# Redesigning a minibinder against a bacterial DUF2283 protein

How can a small helical protein grip a surface where acidic side chains lie among hydrophobic ones? The site on this bacterial DUF2283 domain-containing protein consists largely of β-strands with just that mixture. A binder has to cover the nonpolar patches while compensating any carboxylates and backbone groups that it shields from water.

Target sequence: MKVLYDETNDILDVVFVDTDGTSGVAGYELDDGIILHVSAEWQPIQLTVVNYRRLTALPSIHFQGLARHSEDIRPRLIEIVTSPPVSAFLRLDSQSLYGHLVNPSLLEVCGSV

Starting 75-residue binder: MAEILLERLKRFLFDGPPYGRDIEEARKVMEEVLDYMIENFPKASVRVVERADIYFRIFLSIVRRRLGEVRELRL

Backbone model:
Amino acid sequence: MKVLYDETNDILDVVFVDTDGTSGVAGYELDDGIILHVSAEWQPIQLTVVNYRRLTALPSIHFQGLARHSEDIRPRLIEIVTSPPVSAFLRLDSQSLYGHLVNPSLLEVCGSV
Amino acid sequence: MAEILLERLKRFLFDGPPYGRDIEEARKVMEEVLDYMIENFPKASVRVVERADIYFRIFLSIVRRRLGEVRELRL
Repeated sequence: MKVLYDETNDILDVVFVDTDGTSGVAGYELDDGIILHVSAEWQPIQLTVVNYRRLTALPSIHFQGLARHSEDIRPRLIEIVTSPPVSAFLRLDSQSLYGHLVNPSLLEVCGSV
Repeated sequence: MAEILLERLKRFLFDGPPYGRDIEEARKVMEEVLDYMIENFPKASVRVVERADIYFRIFLSIVRRRLGEVRELRL
């Protein structure tokens, strides 16, 4: 597992699985600027968070992007997001779709909150 | 029109492997979105501008990552 932070653009990338970019990978927006890439087997590949510093300072985020996905996709995304390893970085209530970003201690030097 | 262009850019950035897409084609779509906003200012909504900003920054981050300019936070 690899964590990359682009300080210039304020983008956090959490890479769960390195790929060479040749598999059937798709990215799904959980909300504006929060993207989960999954494999064809519905395994988490990467979580991308734009505006990371700002979003981690919020006590709650309504993941409306999840609500806009189809009934075939939304439950699968919710299952992934509420399970390890994704749940280490994002807490989601599967019923209300409210949650927040987890601020791991390794990111304290970046000035979050 | 702007929503169609933003959706096309989104597909280009997110359909397929993260940060492995054809950056030149994404650049062309981003230019179309920018041209739309310039042509339609002030009619372009705050929502459109905010989404375009997100996608522009992802594009720039892809470039920086390919140049080795994005730091790994294992330390």

All structures and outcomes here come from a computational model, and none has been measured. Each mutant is built on and compared with the template, the best design so far, and its mutations are carried forward only if it becomes the new template. Residues belong to the binder unless labelled as the target's.

1. L60G, S61M, R64Y and R71W alter helix 3 and the tail. L60 grazes target N9, S61 and R64 bond to target D6, and R71 pairs backbones with target Y5. The set is predicted to be severely damaging, and no reliable complex emerges. Losing both partners of the aspartate may contribute, as may a flexible glycine within the helix.

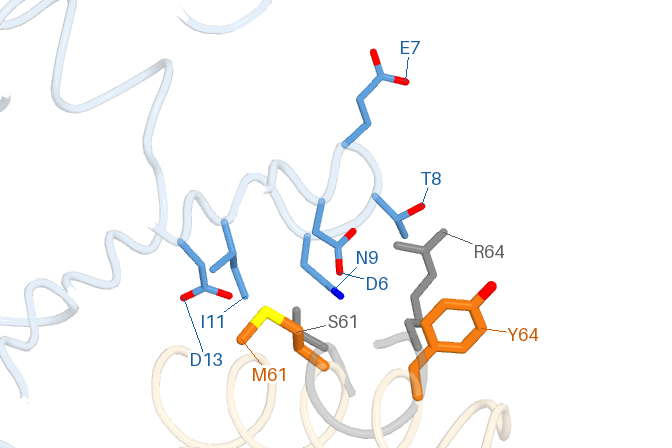
S61M and R64Y near target D6 and T8, with old side chains gray, new ones orange and target residues blue. Only one of the repeated predictions is pictured each time, with dashes for its possible hydrogen bonds; the description keeps to bonds found in a majority of the models.

2. Next come F14L, P17V, R64W and R74M. F14 lies against target G27, E29 and I35, R64 forms a salt bridge with target D6, and P17 and R74 touch little. The mutant comes out behind in the prediction. Leucine preserves the contacts of F14, whereas tryptophan only brushes target D6, making the lost salt bridge a plausible cause.

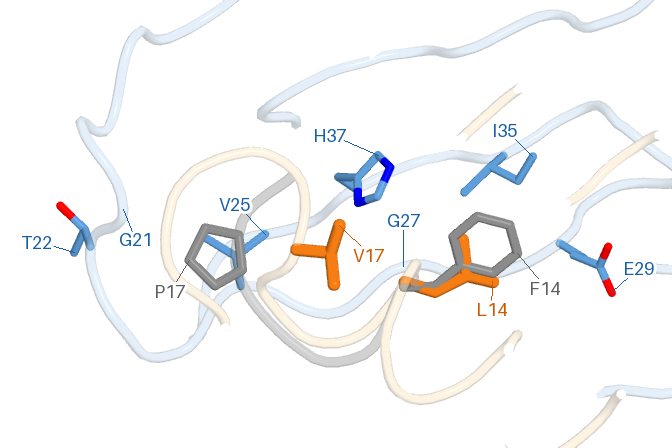
F14L and P17V beside target V25, G27, E29 and I35.

3. K10R, F14L, G16A and S61Y involve a salt bridge to target E29, packing against target I35, a backbone bond to target V25 and a hydrogen bond to target D6, respectively. The combination is predicted to be advantageous and becomes the template. Y61 spreads over target D6, I11 and D13 and hydrogen-bonds to the last, L14 gains a backbone bond to target H37, and R51 pairs with target E29 and D32. Tyrosine's ring and hydroxyl seem suited to this mixed surface, although its contribution is not isolated.

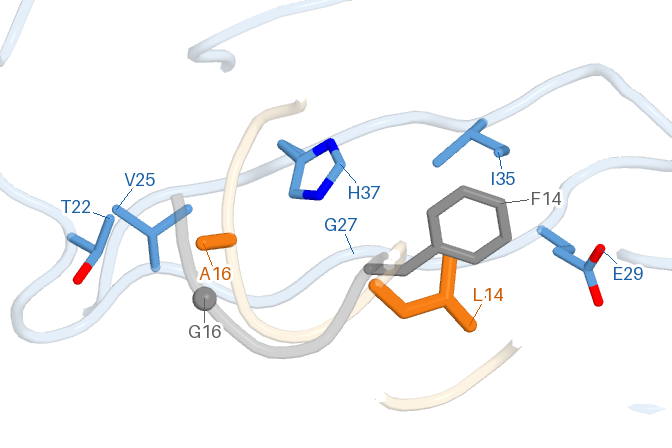
F14L and G16A with target V25, I35 and H37.

4. L14R, R57H, I58M and R65F follow. L14 and I58 cover target I35 and V50 respectively, R57 bonds to target N9 and N51, and R65 pairs with target D13. By the model, this mutant is far less likely to bind. It finds no dependable placement, perhaps because a charge enters a hydrophobic contact while shorter histidine falls short of arginine's partners.

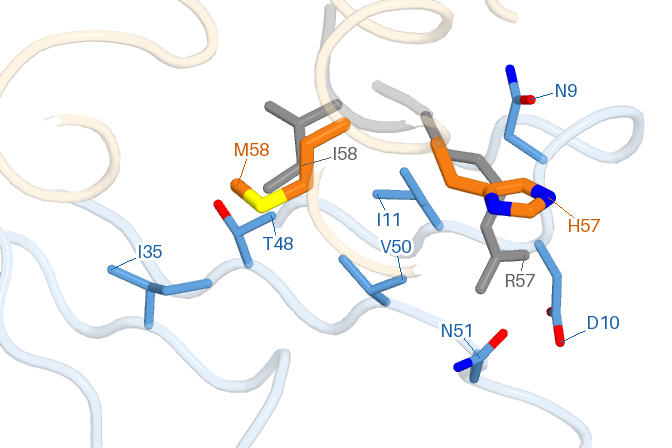
R57H and I58M near target N9, V50 and N51.

5. In A16G, Y19L and R51K, the alanine has no lasting contact, Y19 leans on target Q46, and R51 bridges target E29 and D32. A weaker binder is expected. Glycine restores the backbone bond to target V25, but L19 disengages and K51 reaches only target D32. Arginine's broad charged group may serve two carboxylates better than lysine's amine.

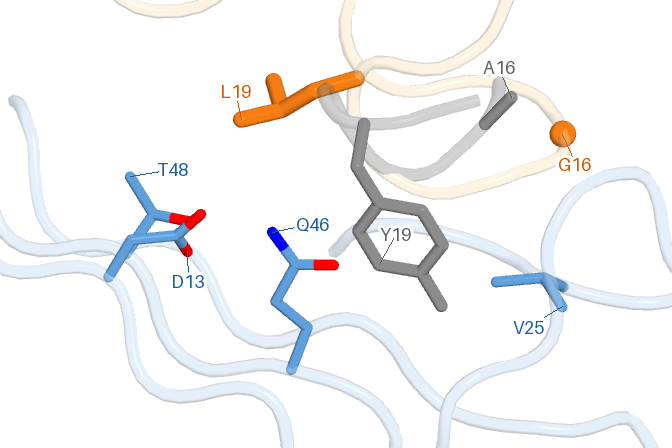
Y19L and A16G near target V25 and Q46, with the old binder overlaid on the new pose.

6. P18N, E72V and L75V replace loop residues resting on target H37, K2 and L107, respectively. The prediction puts this mutant behind. N18 hydrogen-bonds to target Q46 as Y19 leaves it, V72 shifts to target L4, and V75 loses target L107. The new interactions apparently do not repay the lost packing.

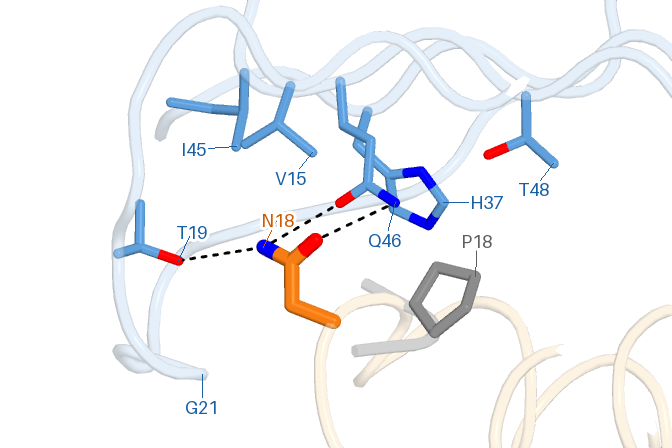
P18N beside target H37 and Q46.

7. L14F, R65Y and L75F place aromatic rings where L14 meets target E29 and I35, R65 meets target L4 and D13, and L75 meets target L107. Together they are predicted to be damaging. F75 touches more of the target, but the salt bridges of R65 and R51 disappear, along with position 14's bond to target H37. These polar losses may outweigh the added surface.

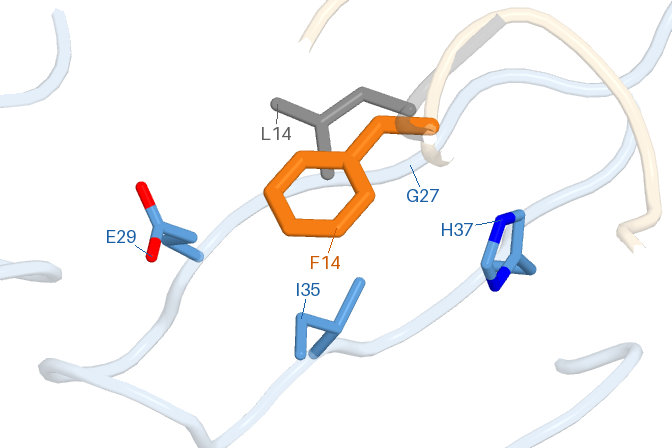
L14F with target G27, E29, I35 and H37.

8. Consider Y19T, G20Q, L60S and E72R. Y19 contacts target Q46, G20 is free, L60 grazes target N9, and E72 lies against target K2. This mutant comes out ahead in the prediction and is the new template. T19 hydrogen-bonds to target Q46, Q20 to the backbone of target T19, and S60 to target N9, while R72 also reaches target L4. Matching polar groups around the rim probably helps.

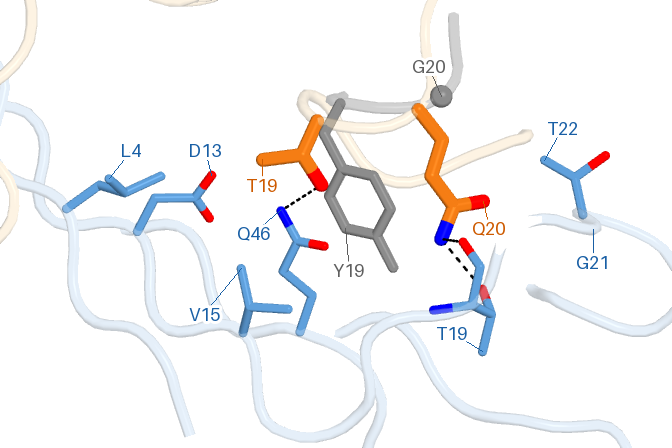
Y19T and G20Q near target T19, G21 and Q46.

9. L14V, I58H and R72I change residues that cover target I35, target V50, and target K2 and L4, in that order. Binding is less likely, by the model. V14 keeps leucine's contacts, H58 sits against target T48 and V50, and I72 loses target K2. A polar imidazole on a hydrophobic patch is one possible cost.

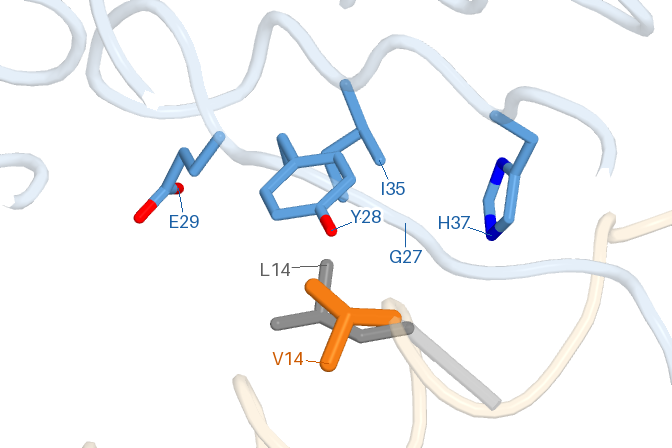
L14V beside target G27, I35 and H37.

10. L14A, A16Y, P17H and L73Q act at both ends of the interface. L14, A16 and P17 gather around target H37, while L73 lies across target V3 and Y5. A much weaker binder is expected, and the model cannot place it with confidence. Removing two leucines while crowding the loop with rings could explain this.

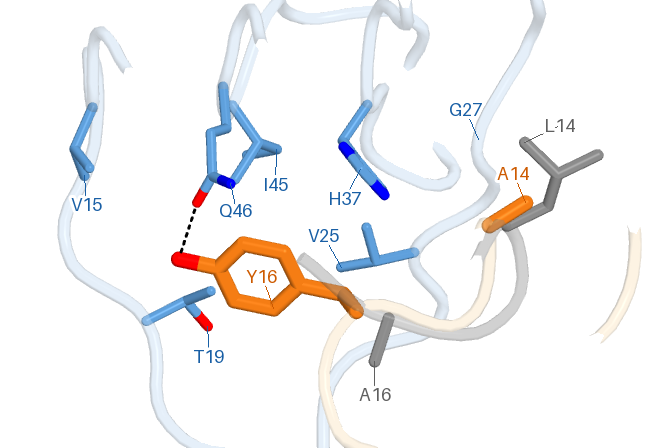
L14A and A16Y near target V25, I35 and H37.

11. With R10E, D15H and V70T, the affected contacts are a salt bridge to target E29, a faint touch on target V25, and packing against target Y5 and D6. The mutant falls far behind in the prediction. E10 now faces a like charge, T70 loses target Y5, and H15 takes over the bond from L14 to target G27. Backbone bonds to target H37 also vanish, suggesting that the segment has slipped.

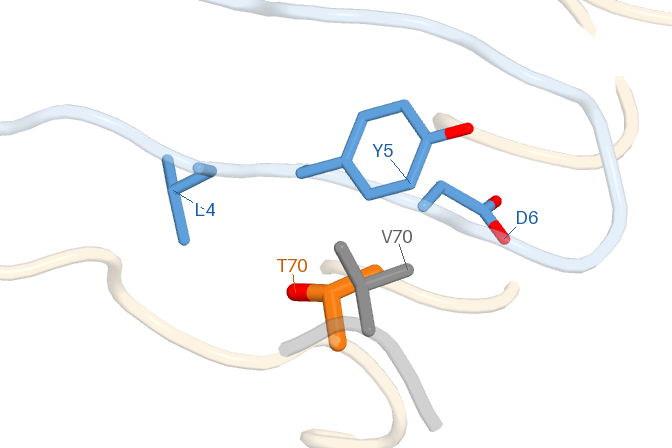
V70T with target L4, Y5 and D6.

12. M1S, E50N and R65K change two residues without steady contacts and an arginine close to the positive charge of target K2. The result is expected to be a stronger binder and becomes the template. K65 settles against target L4, as does V70, and L13 reaches target I35. Relief of repulsion is a reasonable explanation, though the other two mutations may contribute.

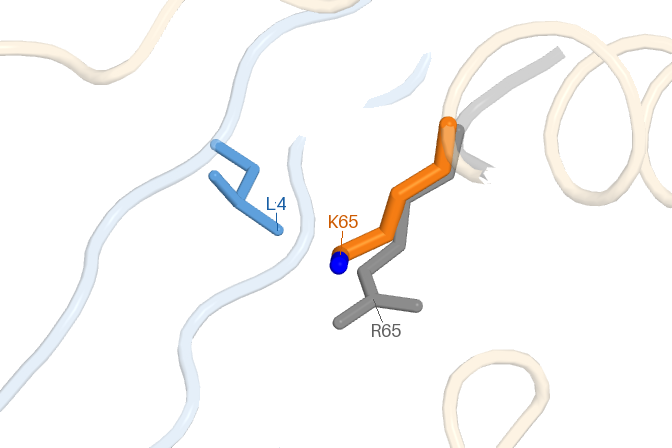
R65K beside target L4.

13. L14A, I54P, Y61A and R74V come next. L14 covers target I35, I54 meets target D32 and V50, Y61 spans target D6, I11 and D13, and R74 skims target E108. The set is predicted to be highly damaging, leaving no credible complex. Two alanines remove considerable packing surface, and proline probably disturbs helix 3.

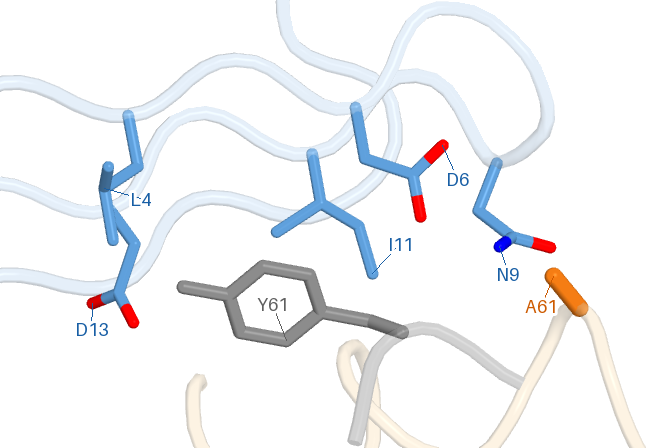
Y61A near target D6, I11 and D13, with the mutant overlaid on the template's pose.

14. P17V, R51S, Y61E and L73M replace partners of target H37, target E29 and D32, target D6 and D13, and target V3 and Y5, respectively. The model finds binding far less likely and settles on no clear arrangement. Adding a glutamate between aspartates while removing an arginine probably clashes with the site's negative charge.

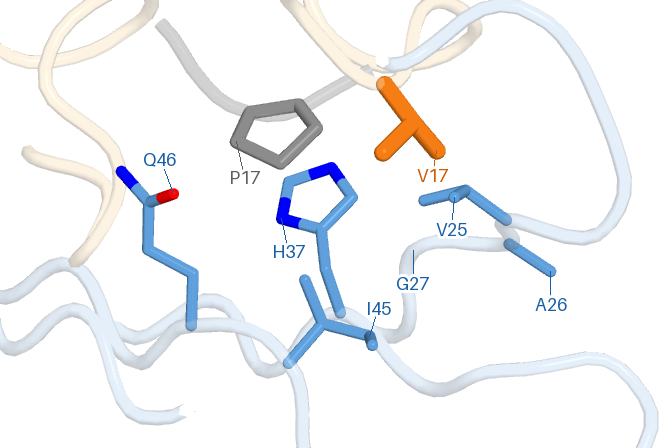
P17V near target V25, H37 and Q46, with the mutant overlaid on the template's pose.

15. Of the residues changed by I38R, R74N and L75N, only L75 is well engaged, touching target V3, F89, L107 and E108. The mutations are predicted to be tolerated, with no clear gain, so the template stays. N75 lets go, but N74 hydrogen-bonds to the backbone of target M1 and V3, possibly in compensation.

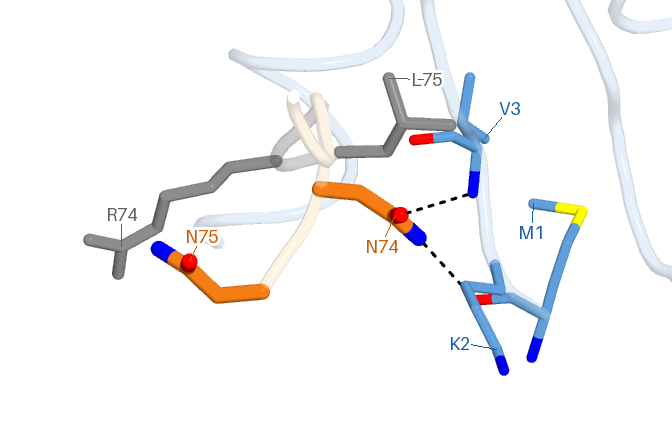
L75N and R74N near target M1, K2 and V3, with the old binder overlaid on the new pose.

16. D15A, F59L and R74N involve little direct contact: D15 brushes target V25 and H37, R74 brushes target E108, and F59 has no target partner. This mutant comes out far behind in the prediction. The backbone bond to target G27 moves from L14 to A15, and L13 loses target I35 and H37. D15 or F59 may help position that segment indirectly.

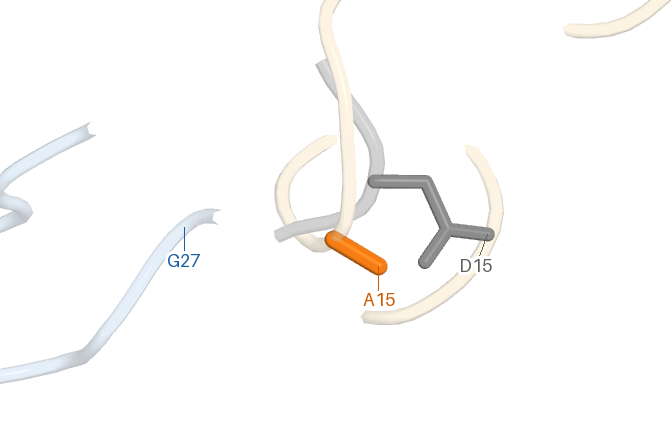
D15A beside target G27.

17. P17S, R51M, I58M and L73I alter the proline against target V25, H37 and Q46, the arginine bridging target E29 and D32, and hydrophobic partners of target V50 and V3. Much weaker binding is expected. I73 keeps leucine's contacts and M58 still covers target V50, but M51 cannot form salt bridges and S17 moves to target T22. L13 and L14 lose backbone bonds, perhaps because the loop is less rigid.

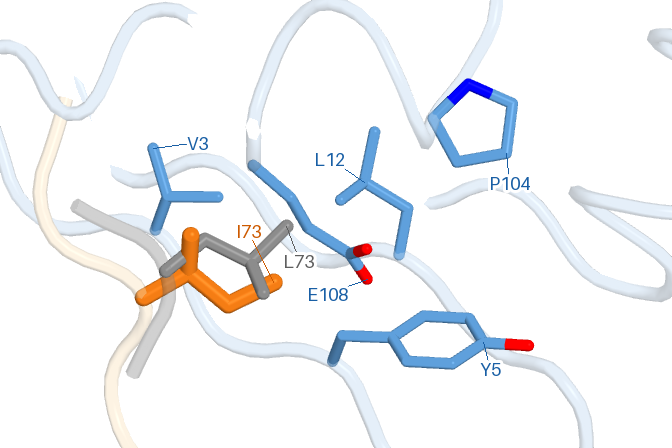
L73I with target V3 and Y5.

18. L34E, V48A and R74N change two helical residues without target contacts and the arginine that skims target E108. They are predicted to be damaging. None of the new side chains engages the target, so direct contacts do not explain the result. L13 again loses target I35 and H37, possibly through altered packing within the binder.

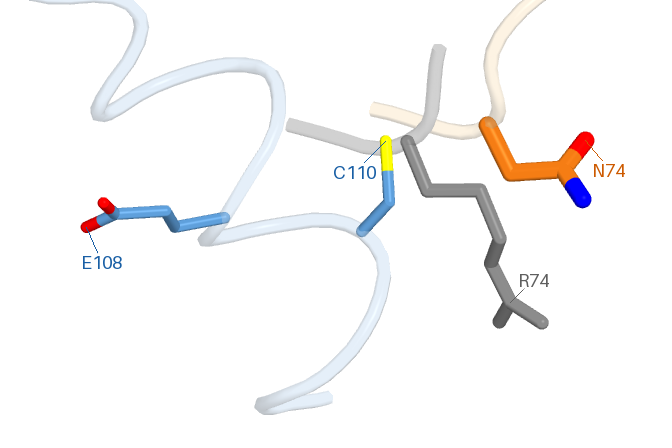
R74N near target E108 and C110.

19. L14M, R57W and L75T replace the leucine on target I35, the arginine along target N9, V50 and N51, and the leucine by target F89 and L107. The mutant is far less likely to bind, by the model, and has no trustworthy pose. Rigid tryptophan may fit poorly where arginine both packs and hydrogen-bonds, but the three effects cannot be separated.

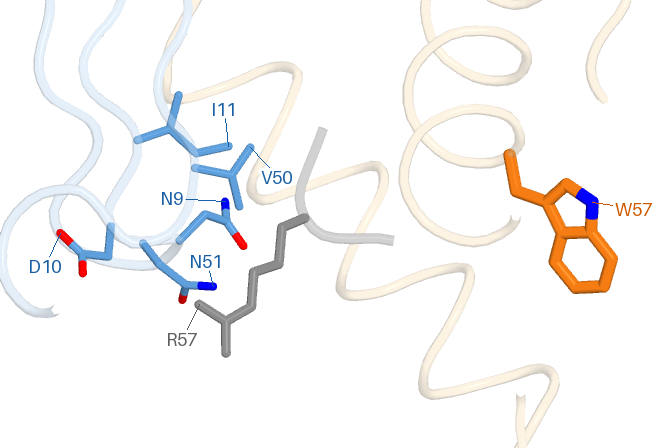
R57W near target N9, V50 and N51, with the mutant overlaid on the template's pose.

The best design is mutant 12, which comes out far ahead of the start in the prediction and has a confidently modelled interface. It carries M1S, K10R, F14L, G16A, Y19T, G20Q, E50N, L60S, S61Y, R65K and E72R.

Its sequence: SAEILLERLRRFLLDAPPTQRDIEEARKVMEEVLDYMIENFPKASVRVVNRADIYFRIFSYIVRKRLGEVRRLRL

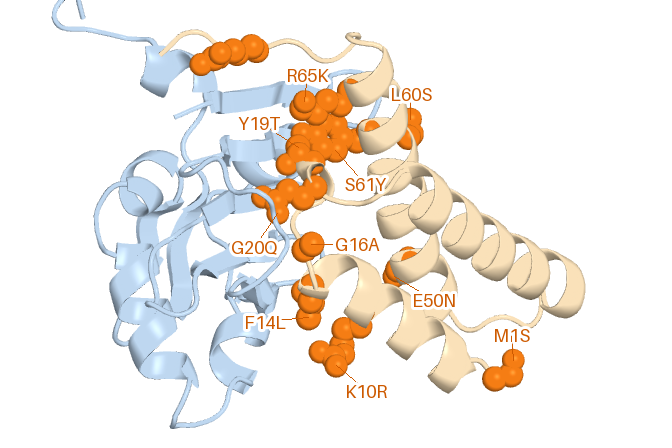
The final complex, with the target pale blue, the binder pale orange and side chains that differ from the start as orange spheres.

Because mutations come in groups, preferences at single positions remain inferences. Along helix 3, the predictions favor arginines at 51 and 64 facing target E29, D32 and D6, isoleucines at 54 and 58 over target V50, and tyrosine at 61 across target I11 and D13. R57 and S60 supply hydrogen bonds to the target's asparagines, and K65 rests on target L4.

On one flank, the predictions favor L13, L14, A16 and P17 holding the backbone against target G27 and H37, with the leucines covering target I35 and polar residues at 19 and 20. On the other, positions 71 and 73 pair backbones with target Y5 and V3, supported by hydrophobic side chains at 70 and 73. The model disfavors combinations that put acids beside the target's acids, strip away hydrophobic packing or the R51 salt bridges, introduce glycine or proline into helix 3, or shift the backbone pairing around position 14.